Q: The target is a YlxR domain-containing protein from Ureaplasma: MAMKVNERTCVFSKEKYPKDHLVRFVIINGELIFSLNYHRGYYLMIQKNTNIQKVCQFLKKRFMIKNEEQVYRILEQLIQSLI

The starting nanobody, numbered sequentially along its chain, is: EVQLVESGGGLVQPGGSLRLSCAASGRIDNELSMAWYRQAPGKGRELVAGIEDFGDTYYADSVKGRFTISRDNAKNTLYLQMNSLRPEDTAVYYCAAVKIRVNRLGGSSPRLTEYWGQGTLVTVSS

Folding the sequences together gives this model.
Amino acid sequence: MAMKVNERTCVFSKEKYPKDHLVRFVIINGELIFSLNYHRGYYLMIQKNTNIQKVCQFLKKRFMIKNEEQVYRILEQLIQSLI
Amino acid sequence: EVQLVESGGGLVQPGGSLRLSCAASGRIDNELSMAWYRQAPGKGRELVAGIEDFGDTYYADSVKGRFTISRDNAKNTLYLQMNSLRPEDTAVYYCAAVKIRVNRLGGSSPRLTEYWGQGTLVTVSS
């Protein structure tokens, strides 16, 4: 069975993308922490048209996020980095 | 490009205190977070404490109440105040930063880069 190397599943959309197109994060005690190599990672596709409100609500529910406002600001910052 | 240089490690008796510093040099725009990690001999690297761009902090359960992370943005320096040190805190401590990579050619999704310092040794022993 051939597997596609370097693809990961977006935790929100459930679609597969090249790993380097995704943002990796870890969840430690209800905190979203950016890391490229630490712990078990989750992956998120962020694009200019991403609905931040929906993604933030999903992450809060899926991971029991303690600081929802922090996650919202991070998602805004990621989208603002795009041209 | 960011360079991280840790300092402040050393030998200290149990119950003692140390303050670690991590000086960042180079451009420090698009920073998402900074953190301290540690690696004890024969162990994997573990997250000790982190600080996000907006000042929110996180601590591993093993250090909560004893360690305090802080940042001086004017000096571009991250600190870890370590109090009530125990022998099990003995490790090499690493500073790390996560930034958004500036990549106009890859345009459709954000890219992150992770930077690490060289480490500073903390030994807690009688």

A: Every structure and outcome here is a prediction, and none rests on measurement.

Q: Binder Ser109, in CDR3, lies against target His21 and hydrogen-bonds to its backbone. Would editing serine 109 to methionine give a stronger or weaker candidate?

A: Weaker, the prediction suggests. No reliable pose emerges, but methionine may be too large for this spot. The starting design remains the incumbent, the best so far.

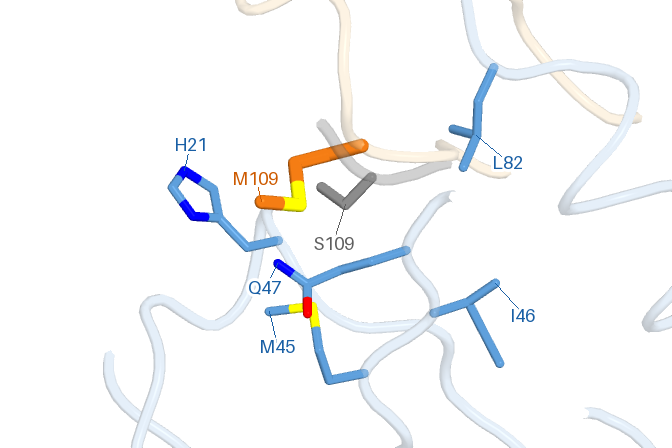
Serine 109 to methionine, with the old side chain gray, the new orange, and target residues including His21, Met45 and Ile46 blue. These views use one predicted model apiece and draw its polar contacts as dashes; some don't hold up in repeat predictions, and the text doesn't count them.

Q: Binder Val98 grazes target Phe34, while binder Arg111 salt-bridges target Asp20 and hydrogen-bonds to its backbone. With valine 98 to phenylalanine and arginine 111 to threonine, does the mutant hold on as well?

A: No, it is predicted to hold less well, and its placement is uncertain. Threonine cannot make that salt bridge, but either edit could be responsible.

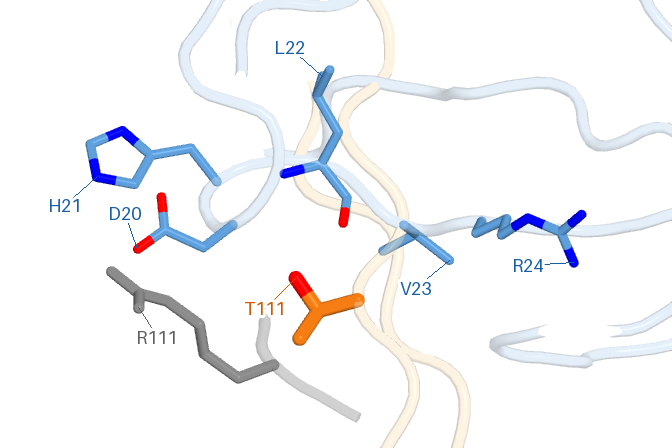
Arginine 111 to threonine, overlaid on the earlier pose, near target Asp20 and His21.

Q: Binder Glu31, in CDR1, only brushes target Gln77. Which describes glutamate 31 to isoleucine: a stronger binder or a weaker one?

A: A stronger predicted binder, and the new incumbent. Ile31 makes no lasting target contact, though binder Glu52 gains a hydrogen bond to target Gln70. The benefit may be indirect.

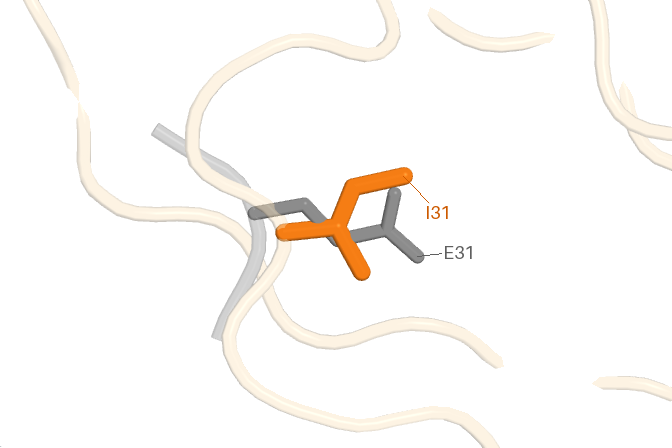
Glutamate 31 to isoleucine, with no target residue near enough to draw.

Q: In this incumbent, Arg111 hydrogen-bonds to the backbone of target Asp20. What is expected of arginine 111 to tyrosine?

A: Greatly improved binding is predicted, so Tyr111 is carried forward with Ile31. It rests against target Asp20. Binder Val102 now meets target Ser81 and Leu82, and binder Asp56 salt-bridges target Arg73, while contacts with target Ile28 and Glu31 lapse. The broad ring may seat CDR3 better than flexible arginine does.

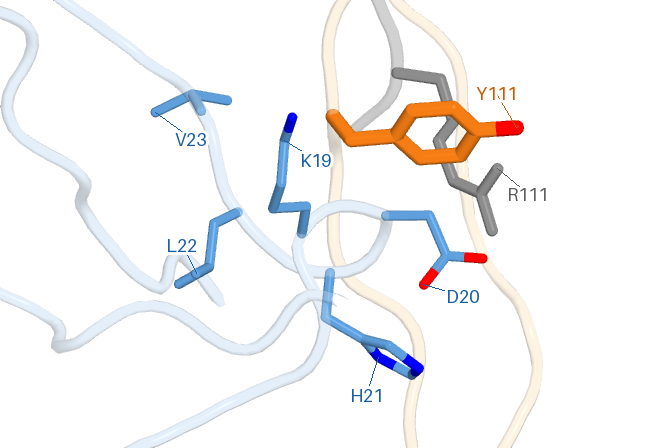
Arginine 111 to tyrosine, beside target Lys19, Asp20 and His21.

Q: Binder Leu32, in CDR1, nestles against target Phe34 and Ile74. Is leucine 32 to threonine favorable?

A: No, it is predicted to be unfavorable. Thr32 hydrogen-bonds to target Gln77 instead, which probably cannot repay the loss of hydrophobic packing.

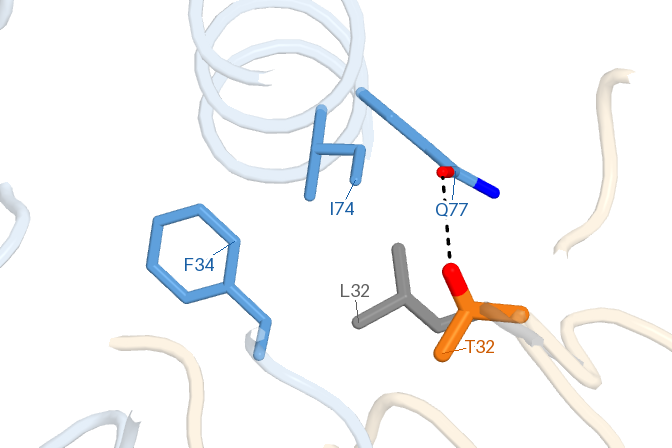
Leucine 32 to threonine, with target Phe34, Ile74 and Gln77.

Q: Binder Tyr58, in CDR2, leans on target Ile33. Does tyrosine 58 to glutamate diminish binding?

A: Yes, modelled binding falls. Glu58 hydrogen-bonds to target Gln70 but sits near target Glu31, another negative charge. Repulsion and lost ring packing likely outweigh the new bond.

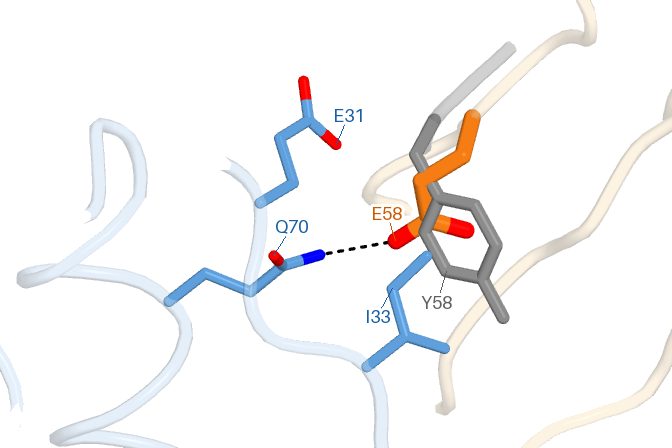
Tyrosine 58 to glutamate, near target Glu31, Ile33 and Gln70.

Q: Binder Pro110, in CDR3, sits among target Val23, Ile46, Leu78 and Leu82. Would proline 110 to valine be stronger or weaker?

A: Neither; it is predicted to be about equivalent, so the incumbent stays. Val110 keeps those hydrophobic partners and adds a backbone-to-backbone hydrogen bond with target Ile46, while binder Glu52 loses hold of target Gln70. Either compact nonpolar residue seems to fit.

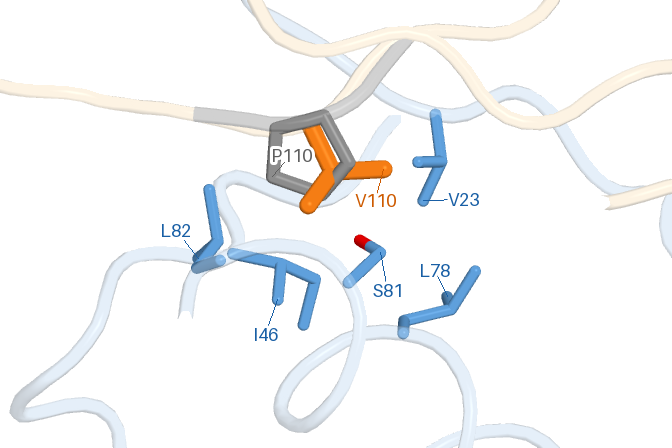
Proline 110 to valine, among target Val23, Ile46, Leu78 and Leu82.

Q: Binder Tyr111 rests on target Asp20. After tyrosine 111 to asparagine, does the mutant hold on as well?

A: No, its predicted hold is far weaker. Asn111 finds no stable contact, binder Asn103 loses a hydrogen bond to target Asp20, and binder Ser109 loses its bond to target His21 and its packing with Met45. The ring may brace the surrounding loop.

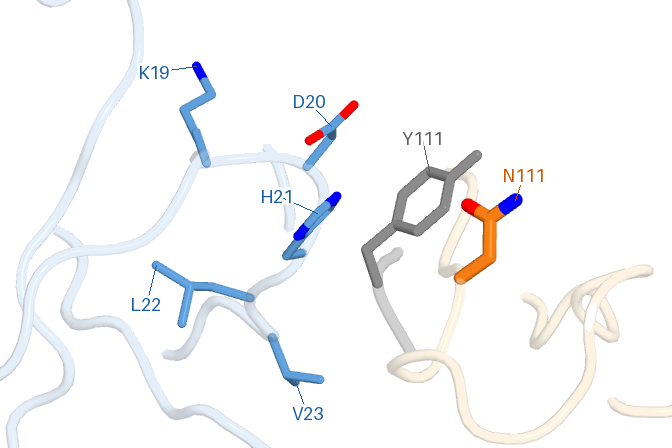
Tyrosine 111 to asparagine, beside target Lys19, Asp20 and His21.

Q: Binder Leu105, in CDR3, skims target His21. Does leucine 105 to phenylalanine make a stronger binder or a weaker one?

A: Neither; computed binding is similar, and leucine stays. Phe105 also just skims that histidine, so the ring apparently finds little extra surface to cover.

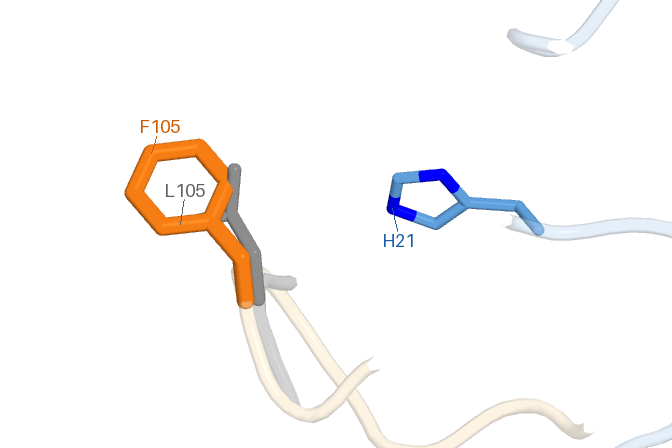
Leucine 105 to phenylalanine, near target His21.

Q: Binder Pro110 occupies the hydrophobic patch around target Ile46, and binder Tyr111 meets target Asp20. What is expected of proline 110 to tyrosine with tyrosine 111 to lysine?

A: Severely impaired binding is predicted, with no dependable pose. Tyrosine may overfill the patch, and lysine gives up the ring at 111, but their effects cannot be separated.

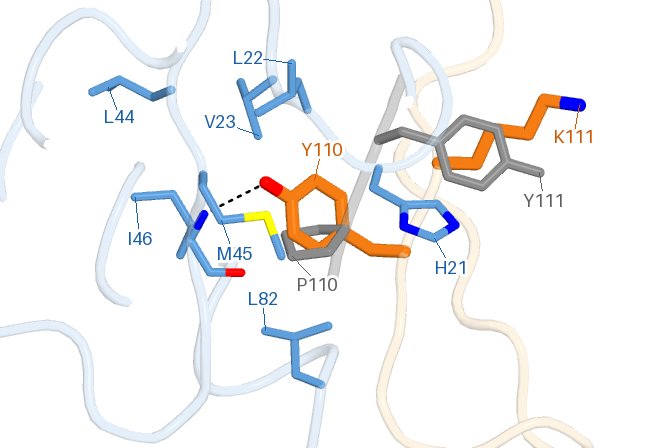
Proline 110 to tyrosine and tyrosine 111 to lysine, near target His21, Val23 and Ile46.

Q: Binder Leu112, in CDR3, presses against target Val23, Phe34 and Leu36. Is leucine 112 to valine favorable?

A: No, the prediction is unfavorable. Val112 only grazes target Leu22, Val23, Arg24 and Leu36, although binder Glu114 gains a hydrogen bond to target Ser35. One carbon shorter, valine probably lacks the reach to pack snugly.

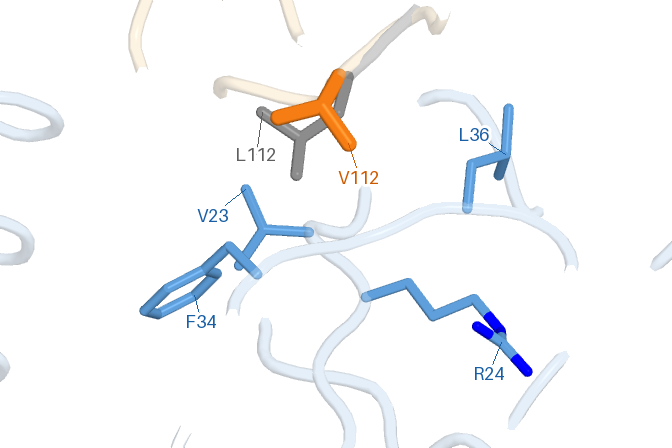
Leucine 112 to valine, with target Val23, Arg24, Phe34 and Leu36.

Q: The incumbent's Ser109 fits against target His21 and Met45, hydrogen-bonding to the histidine. Does serine 109 to isoleucine diminish binding?

A: Yes, predicted binding drops sharply. Ile109 touches both residues without the hydrogen bond. Binder Asn103 loses its bonds to target Asp20, and binder Pro110 leaves target Val23. As with methionine, bulk here may displace the loop.

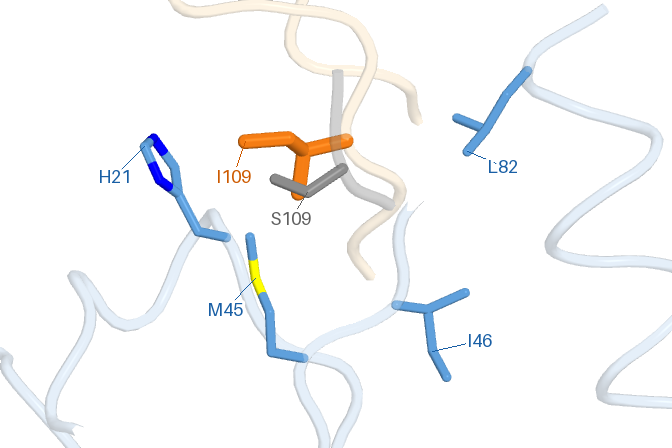
Serine 109 to isoleucine, beside target His21 and Met45.

Q: Binder Ser33, in CDR1, brushes target Phe34, and binder Pro110 sits in its hydrophobic patch. Would serine 33 to glycine with proline 110 to valine be stronger or weaker?

A: Much weaker, by prediction. Val110 makes the same contacts as when tried alone, Gly33 has no persistent partner, and interactions with target Asp20, His21 and Gln70 are lost. Since valine alone is neutral, suspicion falls on glycine, which may loosen CDR1, or on the combination.

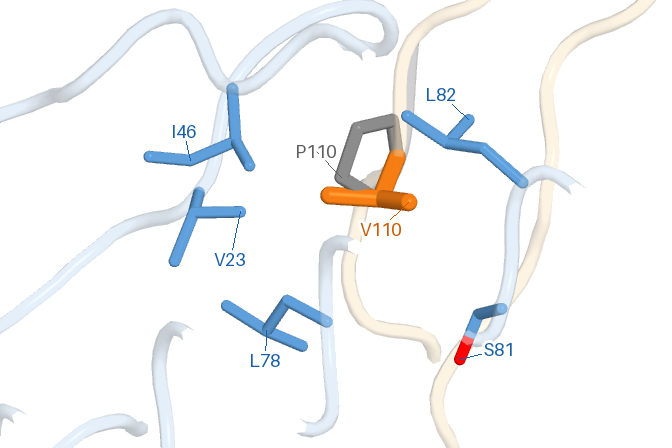
Proline 110 to valine in the double mutant, among target Val23, Ile46, Leu78 and Leu82.

Q: Binder Leu32 spans target Phe34 and Ile74. With leucine 32 to proline, does the mutant hold on as well?

A: No, its modelled hold is weaker. Pro32 reaches only Phe34. Binder Ser33 and Leu112 gain packing with target Phe34 and Arg24 respectively, but CDR2 loses a hydrogen bond to target Gln70 and its salt bridge to Arg73. Like threonine, proline seems unable to replace leucine's nonpolar reach.

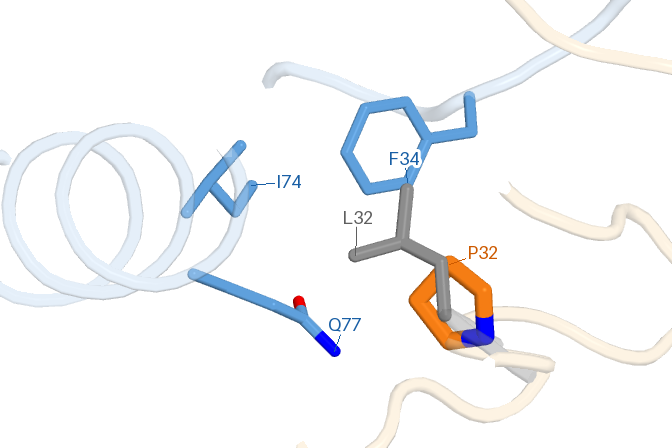
Leucine 32 to proline, with target Phe34, Ile74 and Gln77.

Q: Binder Ser33 has only glancing contact with target Phe34. Does serine 33 to threonine give a stronger binder or a weaker one?

A: Neither; predicted binding is about level, and serine stays. Thr33 touches Phe34 just as lightly, while binder Glu52 loses packing with target Gln70. The added methyl seems to contribute little.

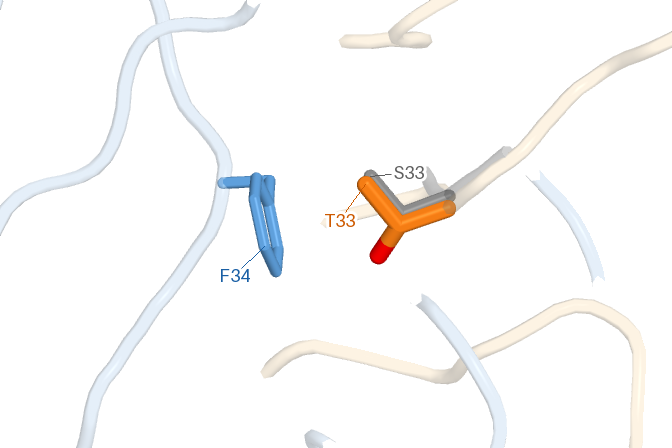
Serine 33 to threonine, near target Phe34.

Q: Binder Phe54, in CDR2, lies across target Arg73 and Gln77. What is expected of phenylalanine 54 to leucine?

A: Comparable binding is expected, so the incumbent stands. Leu54 retains only the Arg73 contact, suggesting that a nonpolar side chain can serve here without a ring.

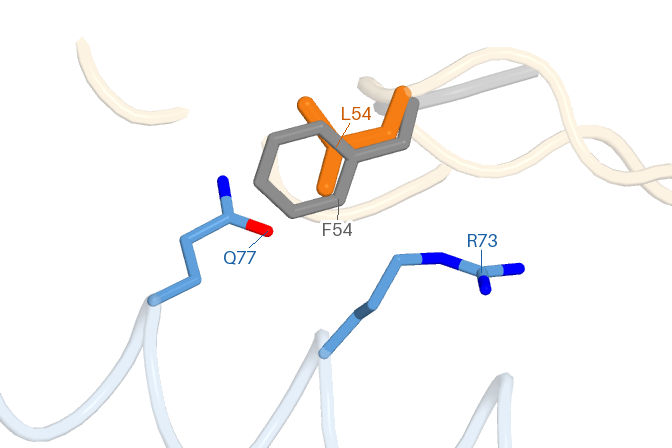
Phenylalanine 54 to leucine, with target Arg73 and Gln77.

Q: Binder Glu52, in CDR2, touches target Gln70 and Ile74, and binder Ser109 touches target His21 and Met45, each hydrogen-bonding to the first of its pair. Is glutamate 52 to arginine with serine 109 to alanine favorable?

A: Yes, it is predicted to be favorable, and both edits enter the incumbent. Arg52 salt-bridges target Glu31, hydrogen-bonds to the backbone of target Leu32 and still meets Ile74. Ala109 keeps serine's packing without its hydrogen bond.

Binder Phe54 gains packing with target Gln70 and Ile74, as does binder Asn103 with target Asp20. Binder Asp53, Asp56 and Asn103 lose polar links to target Gln77, Arg73 and His21 respectively. Arginine's complementary charge and alanine's small size may both help, but neither edit is tested alone.

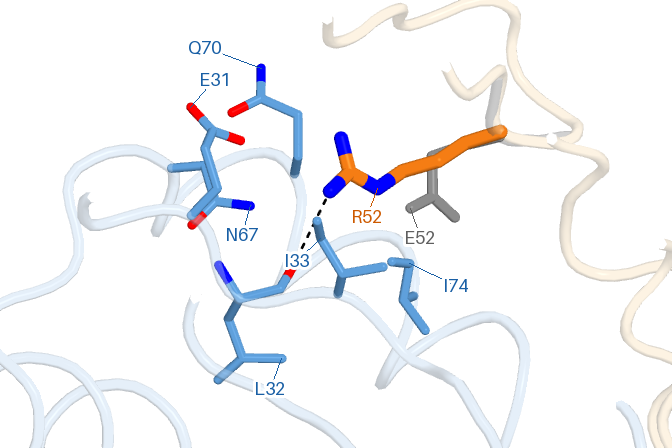
Glutamate 52 to arginine, near target Glu31, Leu32, Gln70 and Ile74.

Q: Binder Asp53, in CDR2, now scarcely reaches target Gln77. Does aspartate 53 to phenylalanine diminish binding?

A: Yes, predicted binding declines, so aspartate stays. Phe53 settles against Gln77, and the contacts do not explain the loss.

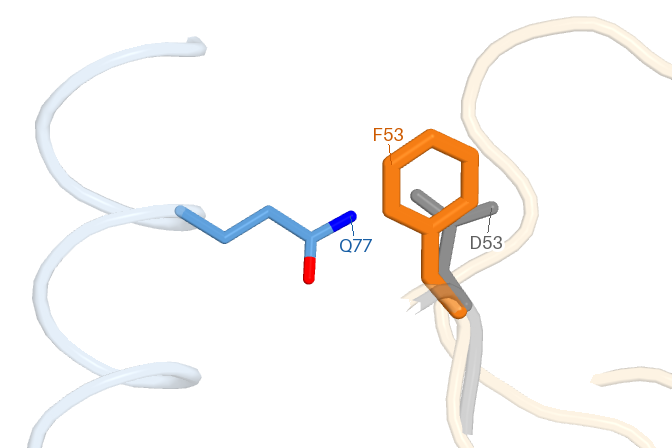
Aspartate 53 to phenylalanine, beside target Gln77.

Q: Which design is best overall?

A: The one carrying glutamate 31 to isoleucine, glutamate 52 to arginine, serine 109 to alanine and arginine 111 to tyrosine. It is predicted to bind far better than the start, with a confidently modelled interface.

Its sequence is: EVQLVESGGGLVQPGGSLRLSCAASGRIDNILSMAWYRQAPGKGRELVAGIRDFGDTYYADSVKGRFTISRDNAKNTLYLQMNSLRPEDTAVYYCAAVKIRVNRLGGSAPYLTEYWGQGTLVTVSS

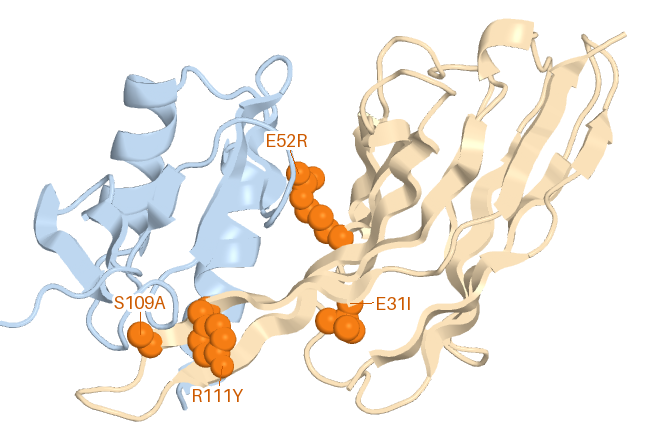
The final complex, with the target pale blue, the binder pale orange and side chains that differ from the start as orange spheres.

Q: What does this target want from a binder?

A: The predictions favor a closely fitted CDR3. That means a small residue at 109 against target His21 and Met45, proline or valine at 110 in the hydrophobic patch, tyrosine at 111 on target Asp20, and leucine at 112 reaching target Val23, Phe34 and Leu36.

Elsewhere they favor binder Leu32 across target Phe34 and Ile74, binder Tyr58 on target Ile33 and, at least alongside Ala109, binder Arg52 facing target Glu31. Isoleucine is preferred to glutamate at binder position 31, without a steady contact to explain it.

On the binder, they argue against bulk at 109, losing the ring at 111, shorter side chains at 32 or 112, negative charge at 58, phenylalanine at 53 and probably glycine at 33.